Side-chain replacements in a nanobody against a Neisseria DUF4410 protein

The target is a DUF4410 domain-containing protein from Neisseria.

Target sequence: MKKHTIFLAAALAAASASATEIHIAHSIPYQDESRIDRRITSECTKIGEFMSESVAKNAAKQGITVVRTAEDLSGQHTYAKIEIDSAVSAGSAYIGHSKSISIYAELIENGEVVRKTSLTRHSGGGFMGGFKGSCAVLNRTANVLGKDIAKWLGGQESR

Starting nanobody binder, numbered sequentially along the chain: QVQLVESGGGSVQAGGSLRLSCAASGQNLEILAWGWFRQAPGKEREGVAALDLVFDEAYYADSVKGRFTVSLDNAKNTVYLQMNSLKPEDTALYYCAAEVDIGLNPTVSSTAVYWGQGTQVTVSA

Structure prediction before any mutation:
Amino acid sequence: MKKHTIFLAAALAAASASATEIHIAHSIPYQDESRIDRRITSECTKIGEFMSESVAKNAAKQGITVVRTAEDLSGQHTYAKIEIDSAVSAGSAYIGHSKSISIYAELIENGEVVRKTSLTRHSGGGFMGGFKGSCAVLNRTANVLGKDIAKWLGGQESR
Amino acid sequence: QVQLVESGGGSVQAGGSLRLSCAASGQNLEILAWGWFRQAPGKEREGVAALDLVFDEAYYADSVKGRFTVSLDNAKNTVYLQMNSLKPEDTALYYCAAEVDIGLNPTVSSTAVYWGQGTQVTVSA
Repeated sequence: MKKHTIFLAAALAAASASATEIHIAHSIPYQDESRIDRRITSECTKIGEFMSESVAKNAAKQGITVVRTAEDLSGQHTYAKIEIDSAVSAGSAYIGHSKSISIYAELIENGEVVRKTSLTRHSGGGFMGGFKGSCAVLNRTANVLGKDIAKWLGGQESR
Repeated sequence: QVQLVESGGGSVQAGGSLRLSCAASGQNLEILAWGWFRQAPGKEREGVAALDLVFDEAYYADSVKGRFTVSLDNAKNTVYLQMNSLKPEDTALYYCAAEVDIGLNPTVSSTAVYWGQGTQVTVSA
């Protein structure tokens, strides 16, 4: 019993090692902004920032330290390169219209891509658009998608 | 699936109060938002109040601000609408709605909206 407890404590201390920080962009960028509806890119300017904040917050709940930085990520040993592939806002708030965000992510360790994923959240048919403006709904979608990205960082695919 | 059941409707004199309840049941209940809606005869359904659980924010239609309060008992998956200072104009069939996270899917909605059957609120002058 005492040997198992000592080894467990030592292993847990090593598992909680402060050496692994995952860096991400302070604001998640678009892969190709020219492919996004200009009204979204010009009016809904917080999507990438809300997504980045959500990744860090949700990763912390899993015991994963995420550092948001405005600097070039490629200088870091461990980072996630996350890009928004699409952001769509169509239809009417009352009839239920599609809001969606898609991302692509690579986890890089020591210059090598060790995992990658593509994730999409659709908010079609929701009712919050009747209470919020379109940008607020997209920000909300980005926030939920940040939770999915954080699960992926922890080694789980979002279900 | 997810089932929503409203209760607490009824008749009341103007200036009175009612509290509506909406209980959700079903498997895998990851609720992202609750909504209260109403529909008076001959009118379109309108949003009354909402509770956004993603940002932890409450919203109200201008016509009910200061009189209605939305609240949640998360342990019971039950949302409430406290309606005070009721007016004849508040007479309607009241519905609850829930937006539920049903998981990631690249081709279909990642959420589903469920609606209750409604509960009648009648406010006499």

Every structure and binding outcome here is computed, and none has been measured.

The first mutant carries F55I in CDR2, where the binder's Phe55 lies against target Phe50, Asn139, Arg140 and Asn143. Judged against the parent sequence, it confers essentially no change in predicted binding. Ile55 only grazes the target. Binder Glu57 and Leu104 lose contacts, while Thr107 and Ser109 gain backbone hydrogen bonds to target Thr120, perhaps in compensation. The parent is retained.

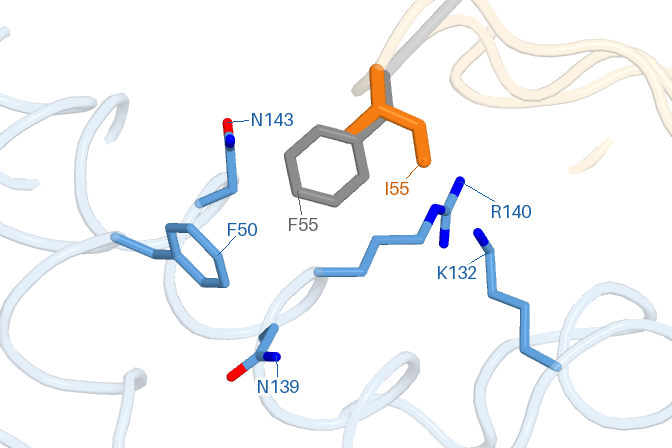
F55I near target Phe50, Lys132, Asn139, Arg140 and Asn143, with the old side chain gray, the new one orange and target residues blue. In every panel, a dashed line is a polar contact in that particular model; the description keeps to bonds found in a majority of the models.

The next mutant combines D52T, F55N and E99V. In the binder, Asp52 of CDR2 forms salt bridges with target Lys132 and Arg140, Glu99 of CDR3 pairs with Arg140, and Phe55 packs against that same arginine. The prediction is a large loss of affinity. No reliable binding geometry emerges. Removing both acids from a basic patch is a plausible cause, although the three effects cannot be separated.

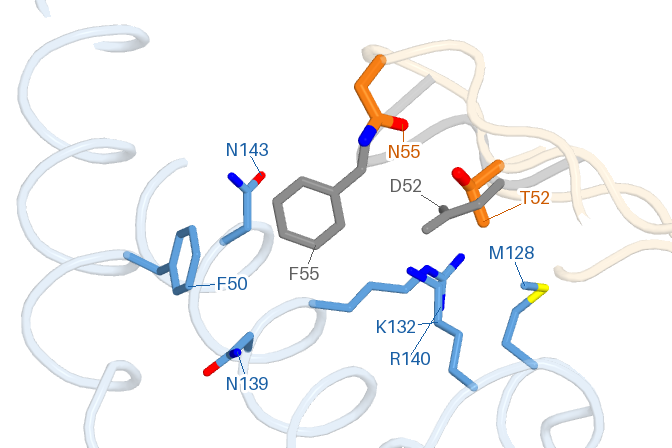
F55N and D52T laid onto the parent's pose, near target Met128, Lys132 and Arg140.

A97V enlarges a CDR3 alanine that rests on target Phe127. As a result, predicted affinity roughly holds. Val97 keeps the contact, but binder Val113 loses its own with that ring, so the extra bulk may merely redistribute packing. The replacement is not kept.

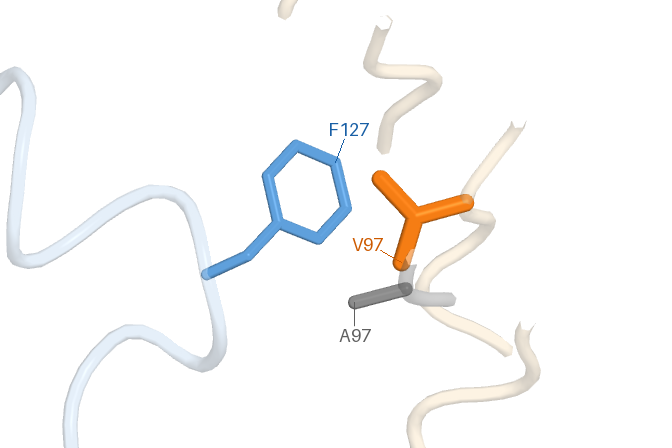
A97V beside target Phe127.

G35Q adds a side chain in CDR1, where glycine only brushes target Phe127. Compared with the parent sequence, it produces about equivalent modelled binding. The pose shifts, and Gln35 meets target Phe127 and Phe131 while the binder's framework Phe37 loses both. One contact seems to substitute for another, and Gly35 stays.

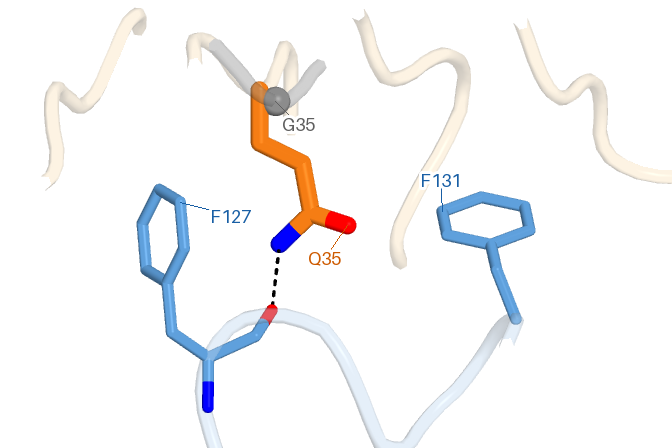
G35Q with target Phe127 and Phe131.

F55I is next joined by L104S and S109T in CDR3. Binder Leu104 packs against target Arg121 and Asp148, and Ser109 hydrogen-bonds to the backbone of target Gly124. This mutant is predicted to bind more loosely than the parent. Ser104 gains a hydrogen bond to Asp148, but Thr109 makes little contact, and binder Leu32, Glu57 and Ser110 each lose a polar interaction. Since F55I alone is about neutral, suspicion falls on the CDR3 pair or the combination.

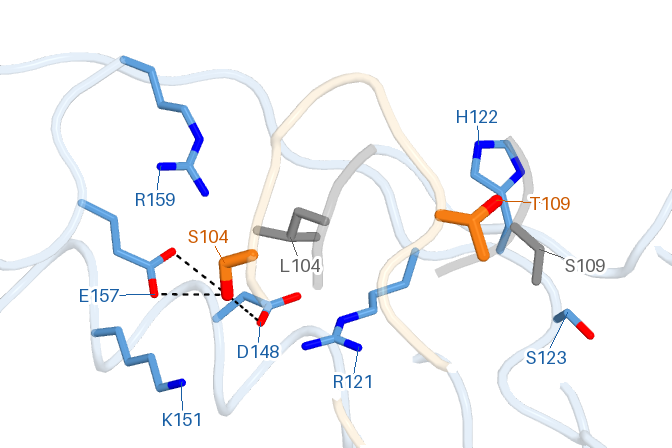
L104S and S109T near target Arg121, His122, Ser123 and Asp148.

E57R reverses the charge of a CDR2 glutamate that forms a salt bridge with target Lys132. All told, the mutant is expected to bind more weakly. Its placement on the target is uncertain, but repulsion between arginine and lysine is a reasonable explanation.

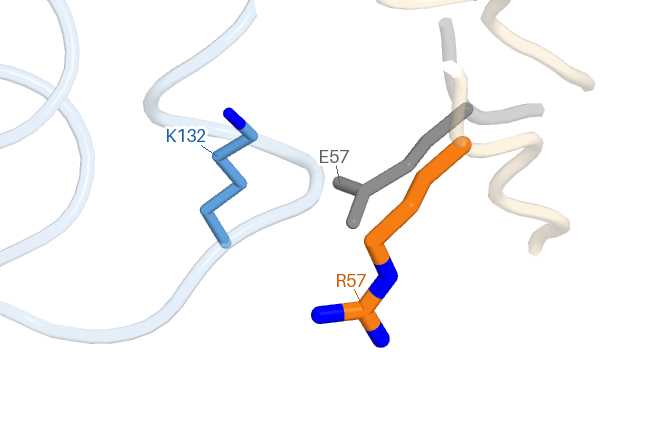
E57R and target Lys132.

A98Q replaces a CDR3 alanine at the fringe of target Phe127. Relative to the parent sequence, it confers greatly diminished predicted binding. The model yields no dependable complex, so contacts cannot explain the loss. Glutamine may be too large for the base of this loop.

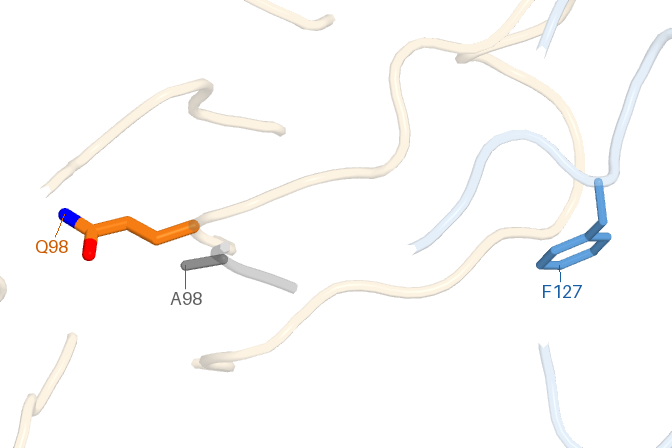
A98Q near target Phe127.

E99I alters the CDR3 glutamate that packs against target Phe127 and pairs with Arg140. The calculation points to a loss of affinity, and the binding mode is unresolved. Isoleucine could supply nonpolar packing but cannot form the salt bridge, which suggests that the charge matters. The parent is still the starting sequence.

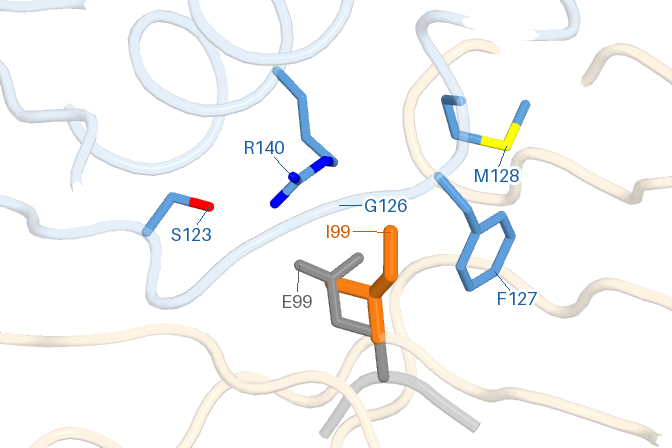
E99I near target Phe127, Met128 and Arg140.

F55D puts an acid in place of the CDR2 ring that contacts target Phe50, Asn139, Arg140 and Asn143. With this replacement, predicted affinity increases greatly. Asp55 forms a salt bridge with target Lys132, which binder Glu57 relinquishes. In CDR3, Leu104 loses its packing, and Thr107 and Ser109 bond to the backbone of target Thr120. F55I makes those same bonds without benefit, so the gain more likely comes from a well-placed carboxylate. This mutant becomes the parent sequence.

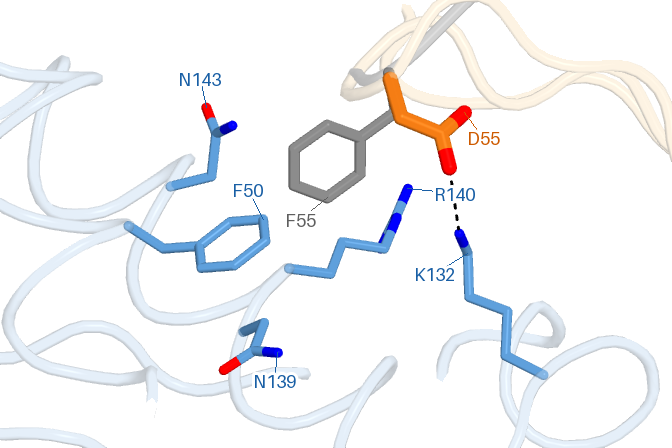
F55D among target Phe50, Lys132, Asn139, Arg140 and Asn143.

D55E lengthens the acid paired with target Lys132 by one methylene. Set beside the new parent, it produces looser computed binding. The salt bridge persists, so the contacts do not account for the difference. The longer, more flexible chain may cost more to hold in place, and Asp55 is retained.

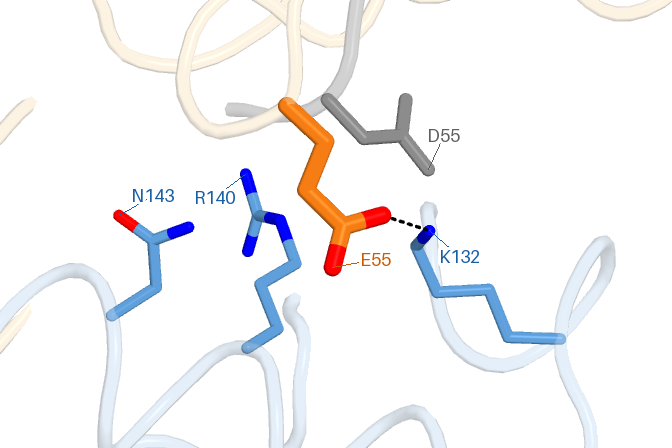
D55E with target Lys132, Arg140 and Asn143.

G103L replaces a CDR3 glycine that has no lasting contact with the target. The mutant is predicted to bind more tightly than the parent. Leu103 lies against the target's terminal Arg159, and binder Glu99 gains packing with target Gly126. Added contact or a less flexible loop could be responsible. G103L is carried forward.

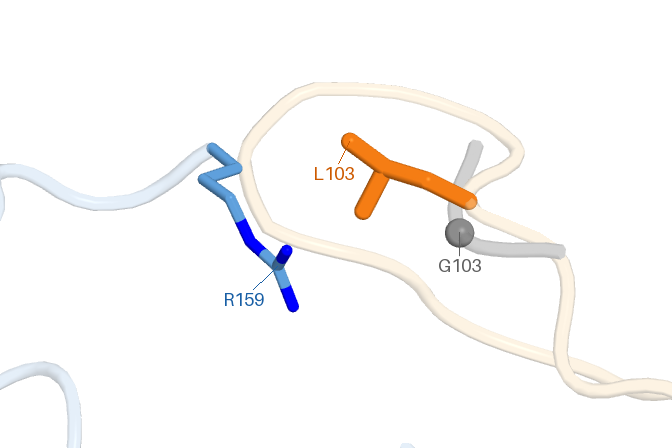
G103L and target Arg159.

D101F exchanges a CDR3 aspartate, salt-bridged to target Arg121 and Lys147, for an aromatic ring. On balance, the mutant is expected to bind about as well as the parent. Phe101 packs against target Val144 and Asp148, binder Glu99 picks up a salt bridge to Arg121, and binder Ser109 hydrogen-bonds to Arg121 and Asp148. These gains appear to offset the lost ion pairs, and the parent is unchanged.

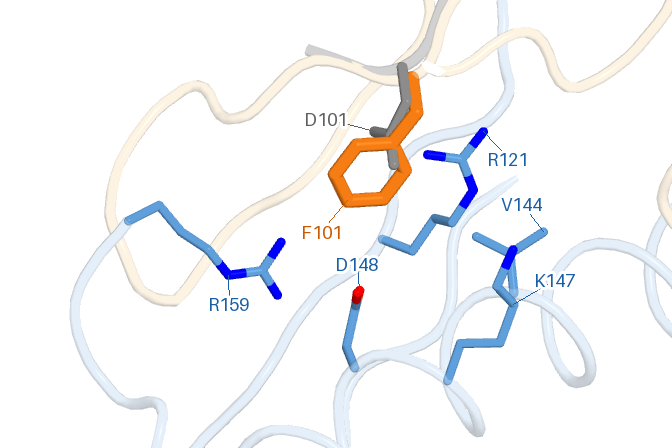
D101F among target Arg121, Val144, Lys147 and Asp148.

A112K places a charge at a CDR3 position that makes no consistent target contact. Against the parent sequence, it confers no appreciable change in predicted binding. Lys112 also stays clear of the target, which probably explains its tolerance, although binder Thr111 gains a hydrogen bond to the backbone of target Ser123. The parent again stands.

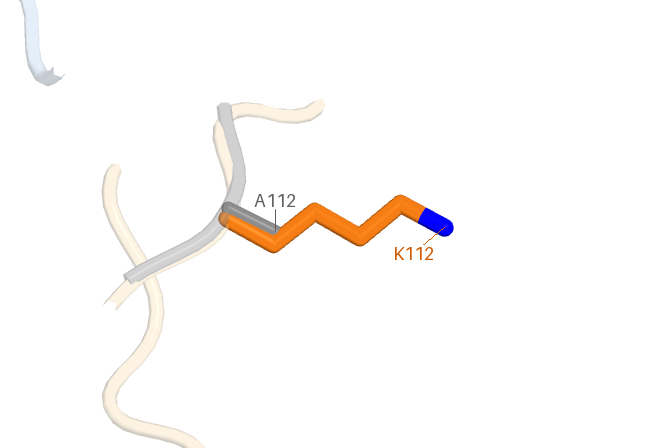
A112K, with no target residue close enough to be drawn.

D101F and A112K are then combined with T111N, which replaces a CDR3 threonine lightly touching target His122, Gly125 and Gly126. The forecast is a gain in affinity. Phe101 packs as it does alone. Asn111 hydrogen-bonds to target Arg121 and the backbone of Ser123 and Gly124, and lies against Gly125 and Gly126. An amide, both donor and acceptor, suits the exposed backbone of a glycine-rich loop. Asn111 is a likely contributor, but it is never tested alone, so cooperation among the replacements remains possible. All three enter the parent sequence.

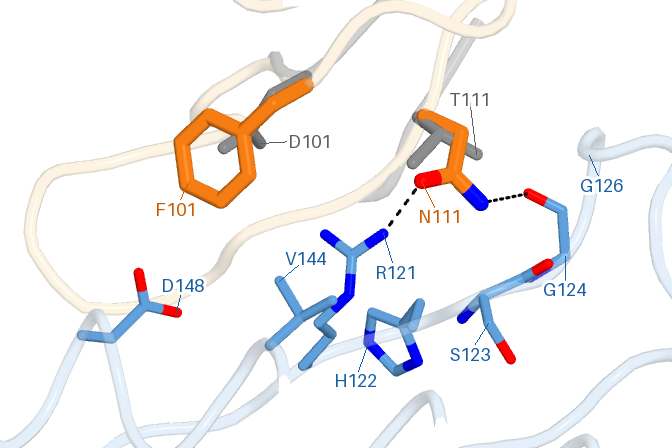
T111N and D101F with target Arg121, Ser123, Gly124, Gly126, Val144 and Asp148.

Another mutant combines A33F, D52I and E99M. Binder Ala33 in CDR1 packs against target Phe127 and Met128, while Asp52 and Glu99 both pair with target Arg140, and Asp52 also with Lys132. As a result of these replacements, predicted affinity falls sharply. No credible pose is found. Lost salt bridges and crowding by Phe33 are both plausible causes, and the mutant is set aside.

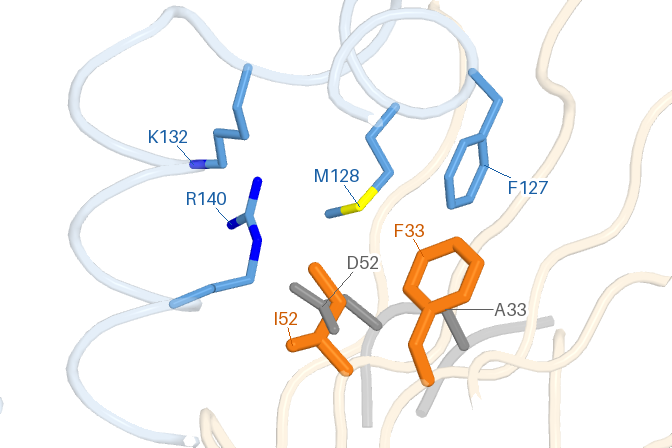
D52I and A33F near target Phe127, Met128, Lys132 and Arg140.

The best design overall carries F55D, D101F, G103L, T111N and A112K. It has a confidently modelled interface and is predicted to bind far better than the starting nanobody.

Final sequence: QVQLVESGGGSVQAGGSLRLSCAASGQNLEILAWGWFRQAPGKEREGVAALDLVDDEAYYADSVKGRFTVSLDNAKNTVYLQMNSLKPEDTALYYCAAEVFILLNPTVSSNKVYWGQGTQVTVSA

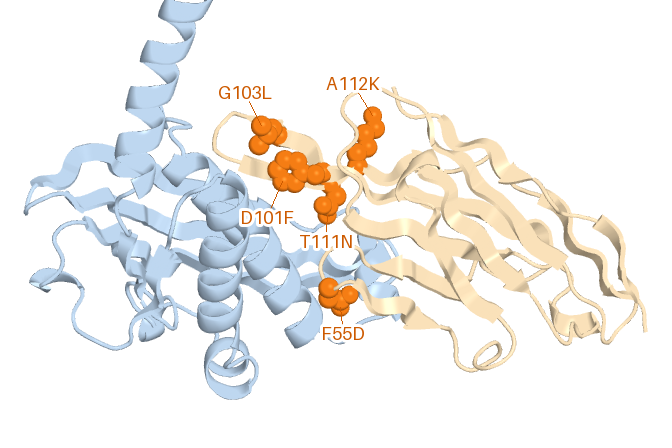
The final complex, with the target pale blue, the binder pale orange and side chains that differ from the start as orange spheres.

The predictions favor a binder that meets target Lys132 and Arg140 with acids at positions 52, 55 and 99, and prefer aspartate to glutamate at 55. They favor nonpolar cover for target Phe127, Met128 and Phe131, supplied by binder Ala33, Phe37, Ala50, Tyr59, Ala97 and Val113. Added bulk at 35 or 97 brings no predicted benefit.

In CDR3, the favored arrangement pairs the backbone of binder Thr107 and Ser109 with the target strand around Thr120, and places an amide at 111 against the glycine-rich loop, in company with Phe101 and Lys112. Leucine is preferred to glycine at 103, although its Arg159 contact is not evident in the final model. Position 101 accepts either aspartate or phenylalanine. The predictions argue against arginine at 57, glutamine at 98, and trading the acids that face Arg140 for uncharged side chains.